# A minibinder against the helical face of an SCP2 domain

The surface this binder covers is mostly helical. Methionine, valine and leucine side chains form a greasy strip, with charged residues along its borders and loops at its edges. It belongs to an SCP2 sterol-binding domain-containing protein from Bacillota.

Target sequence: MATAEELREALEDFVFRYREEPRLKVMNRDWDRVLHVAPTDLPEGHFTLRVKDGDVFLEDGAPENPDMVLRATSDLLTDLFFGDISPTEPYMKGDLRIEASEEDTMRLDVITLMIWGE

Starting binder, with 63 residues and three helices: DLEEVIEEIIERFYELMGVNPEAFRKLIKKYGGNPESLKLFVKYIEKNFDVVLEEAEEEAEEA

In silico complex, binder last:
Amino acid sequence: MATAEELREALEDFVFRYREEPRLKVMNRDWDRVLHVAPTDLPEGHFTLRVKDGDVFLEDGAPENPDMVLRATSDLLTDLFFGDISPTEPYMKGDLRIEASEEDTMRLDVITLMIWGE
Amino acid sequence: DLEEVIEEIIERFYELMGVNPEAFRKLIKKYGGNPESLKLFVKYIEKNFDVVLEEAEEEAEEA
Repeated sequence: MATAEELREALEDFVFRYREEPRLKVMNRDWDRVLHVAPTDLPEGHFTLRVKDGDVFLEDGAPENPDMVLRATSDLLTDLFFGDISPTEPYMKGDLRIEASEEDTMRLDVITLMIWGE
Repeated sequence: DLEEVIEEIIERFYELMGVNPEAFRKLIKKYGGNPESLKLFVKYIEKNFDVVLEEAEEEAEEA
């Protein structure tokens, strides 16, 4: 089980990598969204990733009105946001639950691809 | 036909955004079992292609 600090470090690394790809800002500038990072096994490890004007911001705590929710164990979420594993297989196995519209899920898939797709 | 369109999209994404074609094909397998999901994905990509072109123009002006 990862700690809340470990998950925060993964999310901070993700935000850093996102910002290193300027094409993501252009691609996402019309996509304002609130993402709830929701560990199933770590009540104090809930976080918010806010997308606004193509930028991503990390906030502590669960959002009031999320547009998207990622539900998985704290270990899985930490590995995902460090880029150590692809989300596809856990999603297909049911270990990662994505509560989002199909279009929003596709956007997340492309973002992941642009950051860690070689 | 649809497969040919997808291959063109993969190649353009690599050329314009630097996305590895093999990584893109792995992502597409997620949608490939449902033709309607794959069509929606293609429409999504076409929409974001215009946004990428705008960024390329801005970067060219910066240079």

On the target, one helix contributes R23, V26 and M27, while another runs through E102, E103, M106, R107, D109, V110, L113 and M114. Every structure here is a prediction, and every verdict on binding comes from scoring those models rather than from measurement.

Each step makes one or more substitutions in the incumbent, the best design so far, and is compared with it. Target residues are always labelled as such; all others are the binder's.

## Helices 2 and 3 across the greasy strip

Step 1 combines F24V, Y44M and E58D, and scores level with the incumbent. The small V24 only grazes target L113, which F24 rests against. M44 gives up the tyrosine's hydrogen bond to target R107, but still packs against it and target M106, and adds target V110. Position 58 makes no lasting contact. Gains and losses may cancel, and the starting design stays.

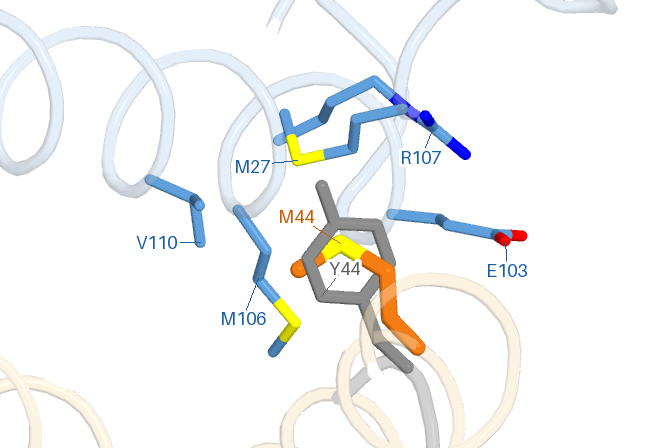
Y44M beside target M106, R107 and V110, with the old side chain gray, the new one orange and target residues blue. Dashes in these pictures mark polar contacts in a single prediction; the description keeps to bonds found in a majority of the models.

With L27I and S37A in step 2, the modelled interface is essentially unchanged. I27 keeps the leucine's contacts with target D109 and L113 and reaches target P87, while its backbone and that of K26 hydrogen-bond to target T88. A37 has no hydroxyl to offer target E102, so that hydrogen bond goes. Neither substitution is kept.

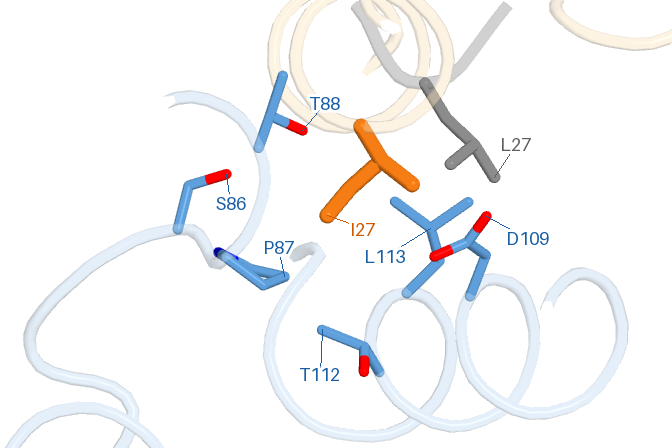
L27I among target P87, T88, D109 and L113.

Step 3, R12N with Y44I, scores below the incumbent. The variant cannot be placed reliably on the target, so there are no new contacts to read. Isoleucine cannot make the tyrosine's hydrogen bond to target R107. R12 has no stable target contact, but asparagine is a poorer helix former and might unsettle helix 1.

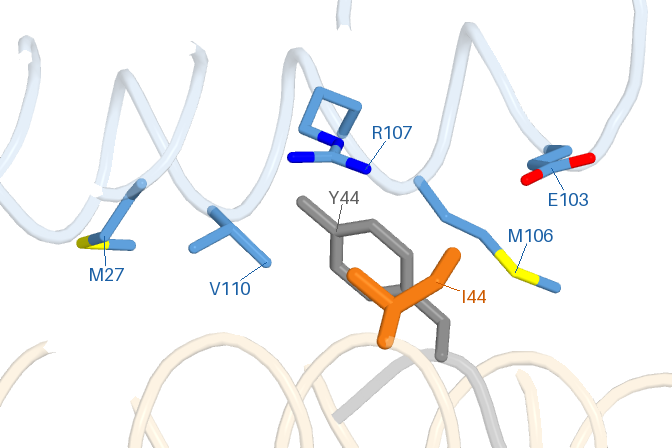
Y44I near target E103, M106 and R107.

N48Q and E55L, in step 4, leave predicted binding about where it was. N48 only brushes target R107, whereas the longer Q48 lies against target M27. L55 keeps the contact with target V26 and adds target R23, and F41 picks up target D109. The extra packing brings no net benefit, and the incumbent stands.

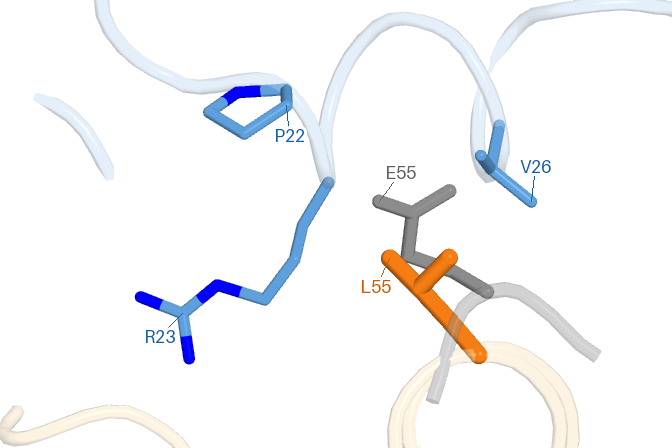
E55L next to target P22, R23 and V26.

## Helix 1, its loop and the patch at target M106

Step 5 makes I10V alone, and the design is predicted to bind more weakly. I10 has no persistent contact with the target, yet removing one methylene leaves the binding mode uncertain. The interface contacts don't explain this; perhaps the isoleucine helps pack the binder's own helices.

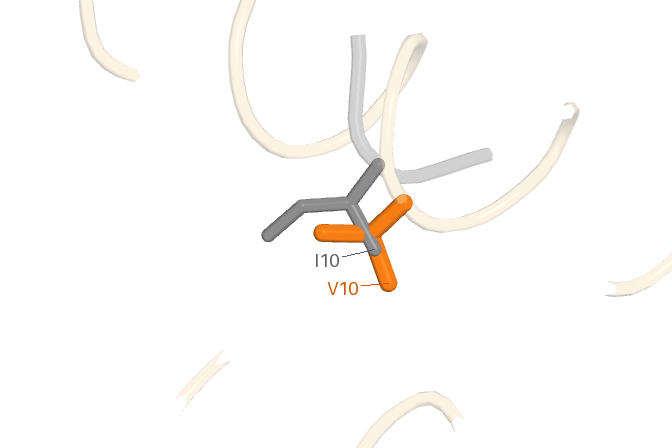
I10V, with no target residue close enough to be drawn.

In step 6, N20E and L40Y, the modelled interface deteriorates sharply, and no dependable arrangement of the complex emerges. In the incumbent, the loop residue N20 rests on target E118, and L40 just reaches target E102 and M106. Glutamate brings like charges together and tyrosine adds a bulky ring, so either could be responsible on this evidence.

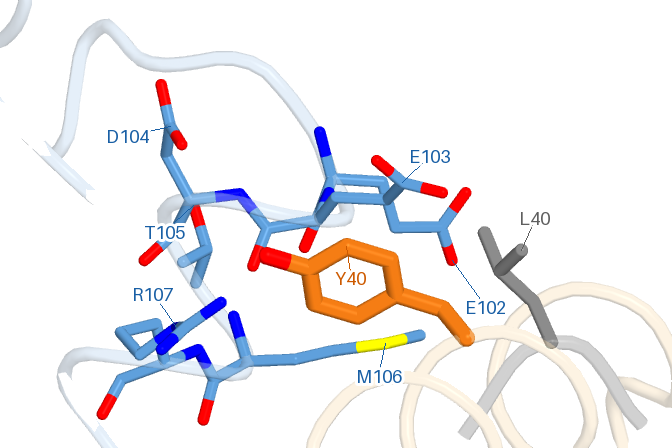
L40Y laid onto the earlier design's pose, near target E102, E103 and M106.

Step 7 brings together N20E, Y44I and V51A, and scores about the same as the incumbent. E20 stays against target E118 and forms a backbone-to-backbone hydrogen bond with target G117. I44 leaves target R107 to pack on target E103 and M106, while position 51 has no regular contact. Nothing is carried forward, but both E20 and I44 can evidently be accommodated, which shifts suspicion to L40Y in step 6 and R12N in step 3.

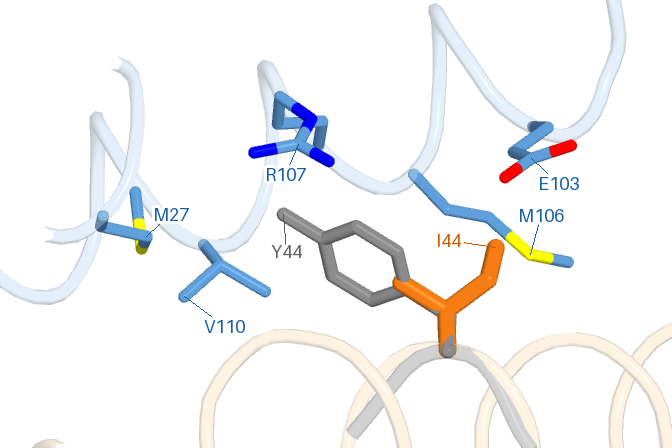
Y44I with target E103, M106, R107 and V110.

## Around target D109 and its helix

K30L, by itself in step 8, scores below the incumbent, and the model no longer settles on a position for the binder. K30 packs against target Y91 and forms a salt bridge with target D109. Leucine keeps some hydrocarbon bulk but cannot pair with a carboxylate, so the missing charge is the likely cause.

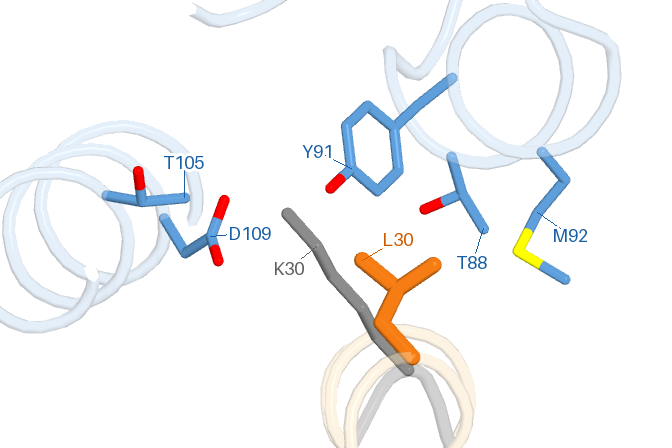
K30L near target Y91 and D109.

Step 9 makes E11R, Y44I and F49I, and the modelled interface improves. I44 again trades target R107 for packing on target E103 and M106, and positions 11 and 49 remain out of steady contact. On helix 2, the backbones of K26 and L27 hydrogen-bond to target T88, and L27 gains target T112. Since Y44I has already appeared without a gain, it cannot take the credit alone. All three substitutions enter the new incumbent.

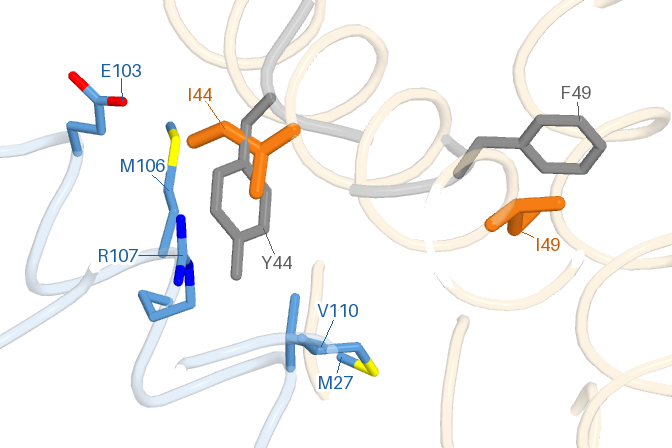
Y44I and F49I, shown with target E103, M106 and R107.

With Y31F and F41W in step 10, predicted binding is much weaker and the docking becomes unreliable. Both original rings pack on target M106 and D109, and Y31 also hydrogen-bonds to that aspartate. Phenylalanine removes the hydroxyl, while tryptophan may crowd the shared patch. Their effects cannot be separated here.

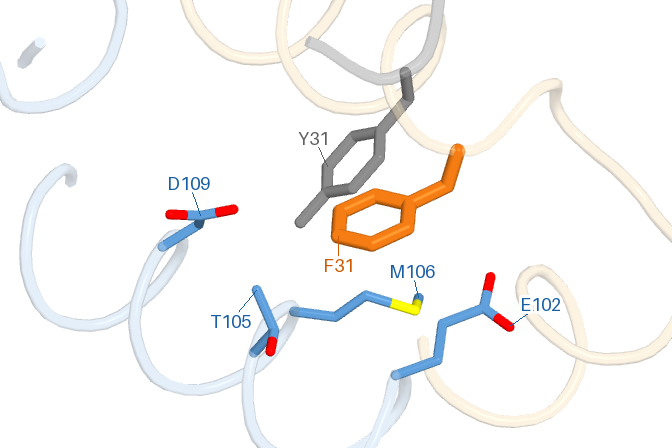
Y31F facing target M106 and D109.

## The borders of the site

Step 11 isolates N20E, which scores on a par with the incumbent and is not kept. The hydrogen bond to target G117 runs between backbones, so it survives the new side chain. E20 adds packing on target E118, and I45 meets target V110. This neutral result points further toward L40Y as the trouble in step 6.

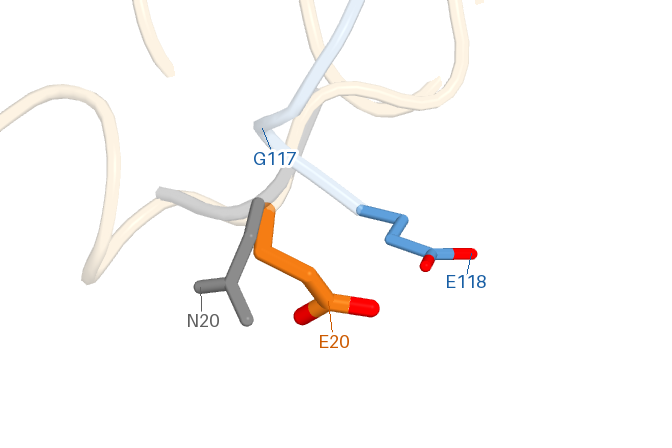
N20E beside target G117 and E118.

S37A with E55K, step 12, is predicted to bind more weakly. A37 swaps the hydrogen bond to target E102 for packing on target M106, and K55 loses target V26. The binder shifts: N34 takes over bonding to target E102, L27 reaches target V110 and I44 meets target M27. Meanwhile F13 leaves target L113, and N20 and A23 leave target G117. S37A is tolerated in step 2, so the lysine, perhaps repelled by target R23, is the likelier cause.

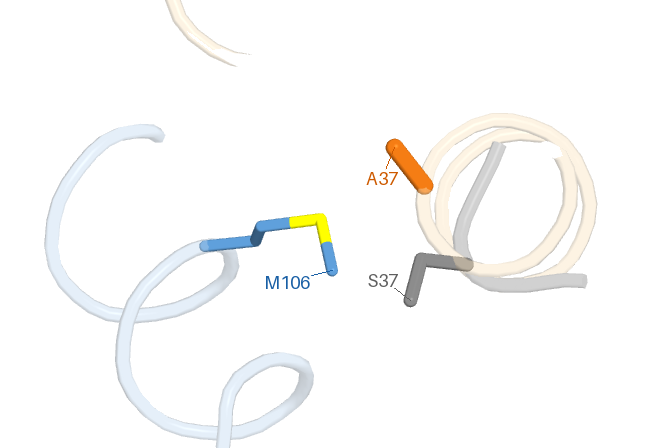
S37A near target M106, with the old binder laid onto the new pose.

Step 13, L2I and I45L, scores above the incumbent and replaces it. Position 2 has no stable target contact, and position 45 only skims target V110 with either side chain. F13 actually loses target L113, and the backbone hydrogen bonds from M17 to target R23 and from K26 to target T88 disappear. The contacts don't explain the gain, though leucine's preference for helices could help helix 3.

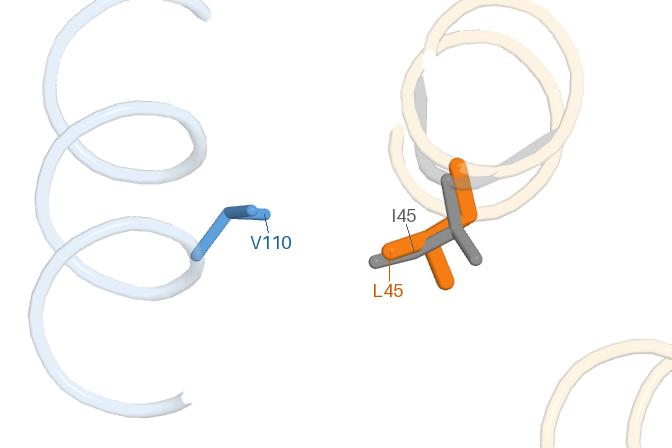
I45L close to target V110.

## Packing on target L113 and V26

In step 14 the only substitution is L27W, and the modelled interface deteriorates badly, leaving no trustworthy placement. L27 sits against target D109 and L113. Isoleucine is accommodated here in step 2, which suggests room for a medium aliphatic side chain but not for tryptophan's fused rings.

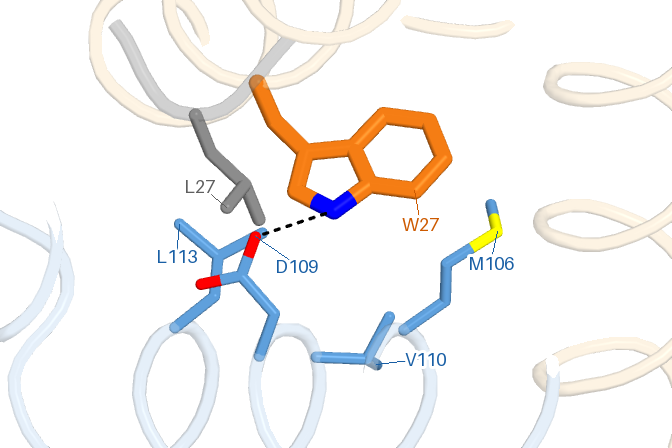
L27W among target M106, D109, V110 and L113.

Step 15 pairs L16Q with N20K and scores far below the incumbent. Q16 keeps the backbone hydrogen bond to target R23, and M17 regains its own. K20 holds its contacts with target G117 and E118 and adds a hydrogen bond to the latter's backbone. F13 loses target M114, but the contacts hardly account for so large a drop. A polar residue at 16 might loosen the binder's own packing.

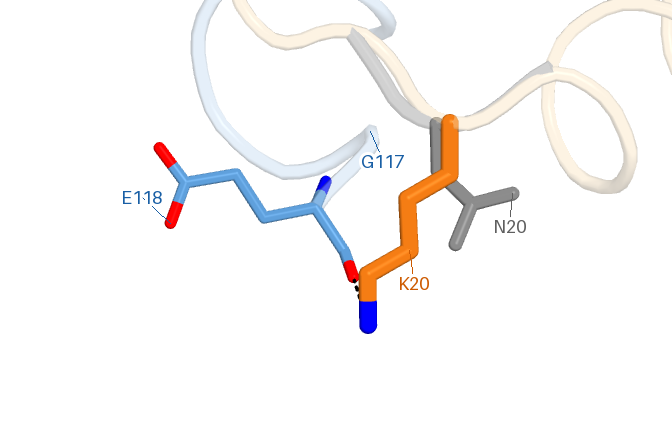
N20K alongside target G117 and E118.

V51A alone, in step 16, is predicted to bind more tightly, and it joins the incumbent. By now V51 packs on target V26, and alanine keeps that contact, although N20 loses its backbone bond to target G117. A smaller, helix-friendly side chain may let helix 3 sit more comfortably. The same substitution comes with no gain in step 7, where position 51 is not in steady contact, so its value may depend on context.

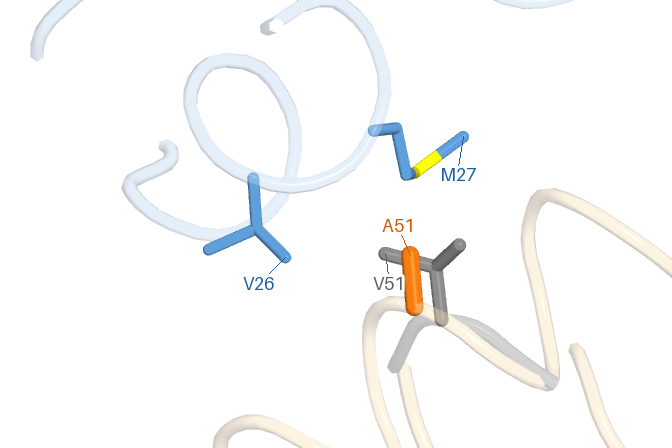
V51A against target V26 and M27.

Step 17 introduces F24L and E59R, and the modelled interface improves. L24 packs on target L113 just as the phenylalanine does, so that contact needs no aromatic ring. Position 59 has no lasting target contact, and F13 loses target M114. The contacts don't reveal which substitution helps, and both are carried forward.

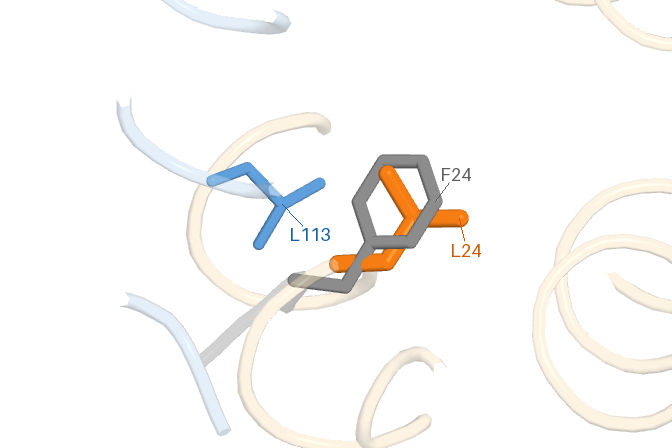
F24L next to target L113.

## Along helix 3

With V19T, F41W and V52L, step 18 scores well below the incumbent, by a large margin. T19 still meets target L113, W41 keeps target M106 and V110, and L52 adds target V26 to its contacts with target R23 and M27. Elsewhere, Y31 gains target T105, L40 gains target E102, and K43 forms a salt bridge with target E103. More contact need not mean a better fit. F41W features in both this large drop and that of step 10, making it a suspect, though it is never isolated.

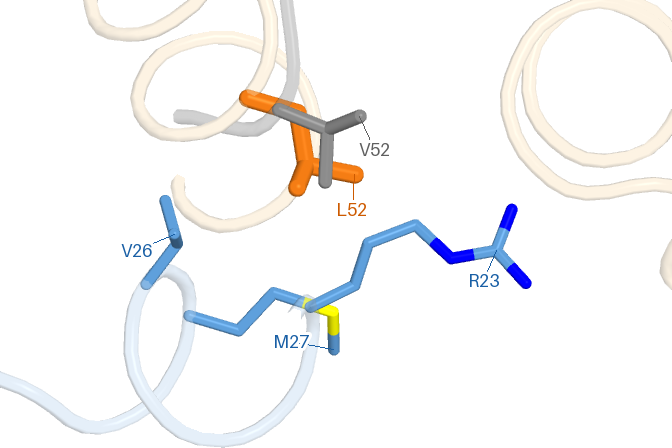
V52L among target R23, V26 and M27.

Step 19 makes K29G, K43S and K47G, with no appreciable change in predicted binding. Positions 29 and 43 have no steady target contact before or after. Removing K47 costs a salt bridge with target D30 but also takes a positive charge away from target R107, and the two effects may offset each other. The incumbent is retained.

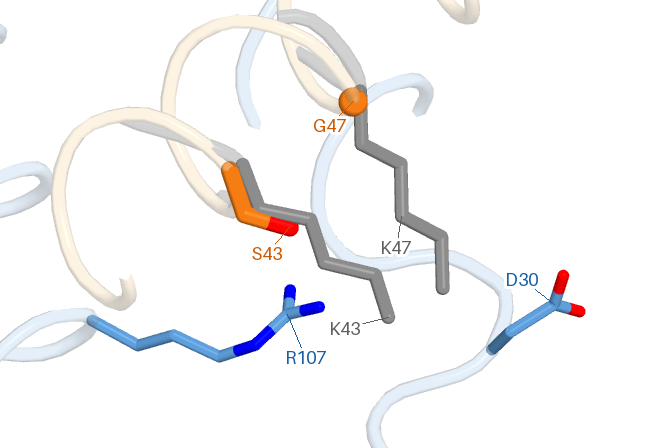
K47G and K43S, shown with target D30 and R107.

## What this surface asks of a binder

The best design is the one from step 17, carrying L2I, E11R, F24L, Y44I, I45L, F49I, V51A and E59R. It scores far above the start, and its interface is predicted with confidence.

Final sequence: DIEEVIEEIIRRFYELMGVNPEALRKLIKKYGGNPESLKLFVKILEKNIDAVLEEAEERAEEA

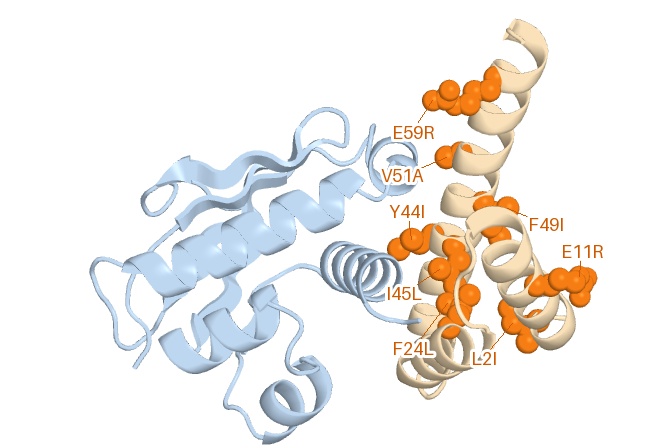
The final complex, with the target pale blue, the binder pale orange and side chains that differ from the start as orange spheres.

The predictions favor moderately sized hydrophobic side chains over the greasy strip. V19, L24 and L27 cover target L113, and L40, F41 and I44 join Y31 around target M106. M17 spans target R23, M27 and M114. N48 and V52 lie against target M27, while a small alanine at 51 suits target V26, which E55 also touches.

Among the polar contacts, the models favor a positive charge at 30 for target D109, accompanied by the hydroxyl of Y31, although that hydroxyl is never tested alone. The backbones of L16 and M17 hydrogen-bond to target R23. The bond from S37 to target E102 and the salt bridge from K47 to target D30 appear more negotiable.

The predictions argue most directly against tryptophan at 27, leucine at 30 and trimming I10 to valine. With less certainty, they disfavor larger rings at 40 and 41, lysine at 55, asparagine at 12, and the pairing of glutamine at 16 with lysine at 20. Overall, they favor a binder that covers the strip without crowding it and keeps a charged partner for target D109.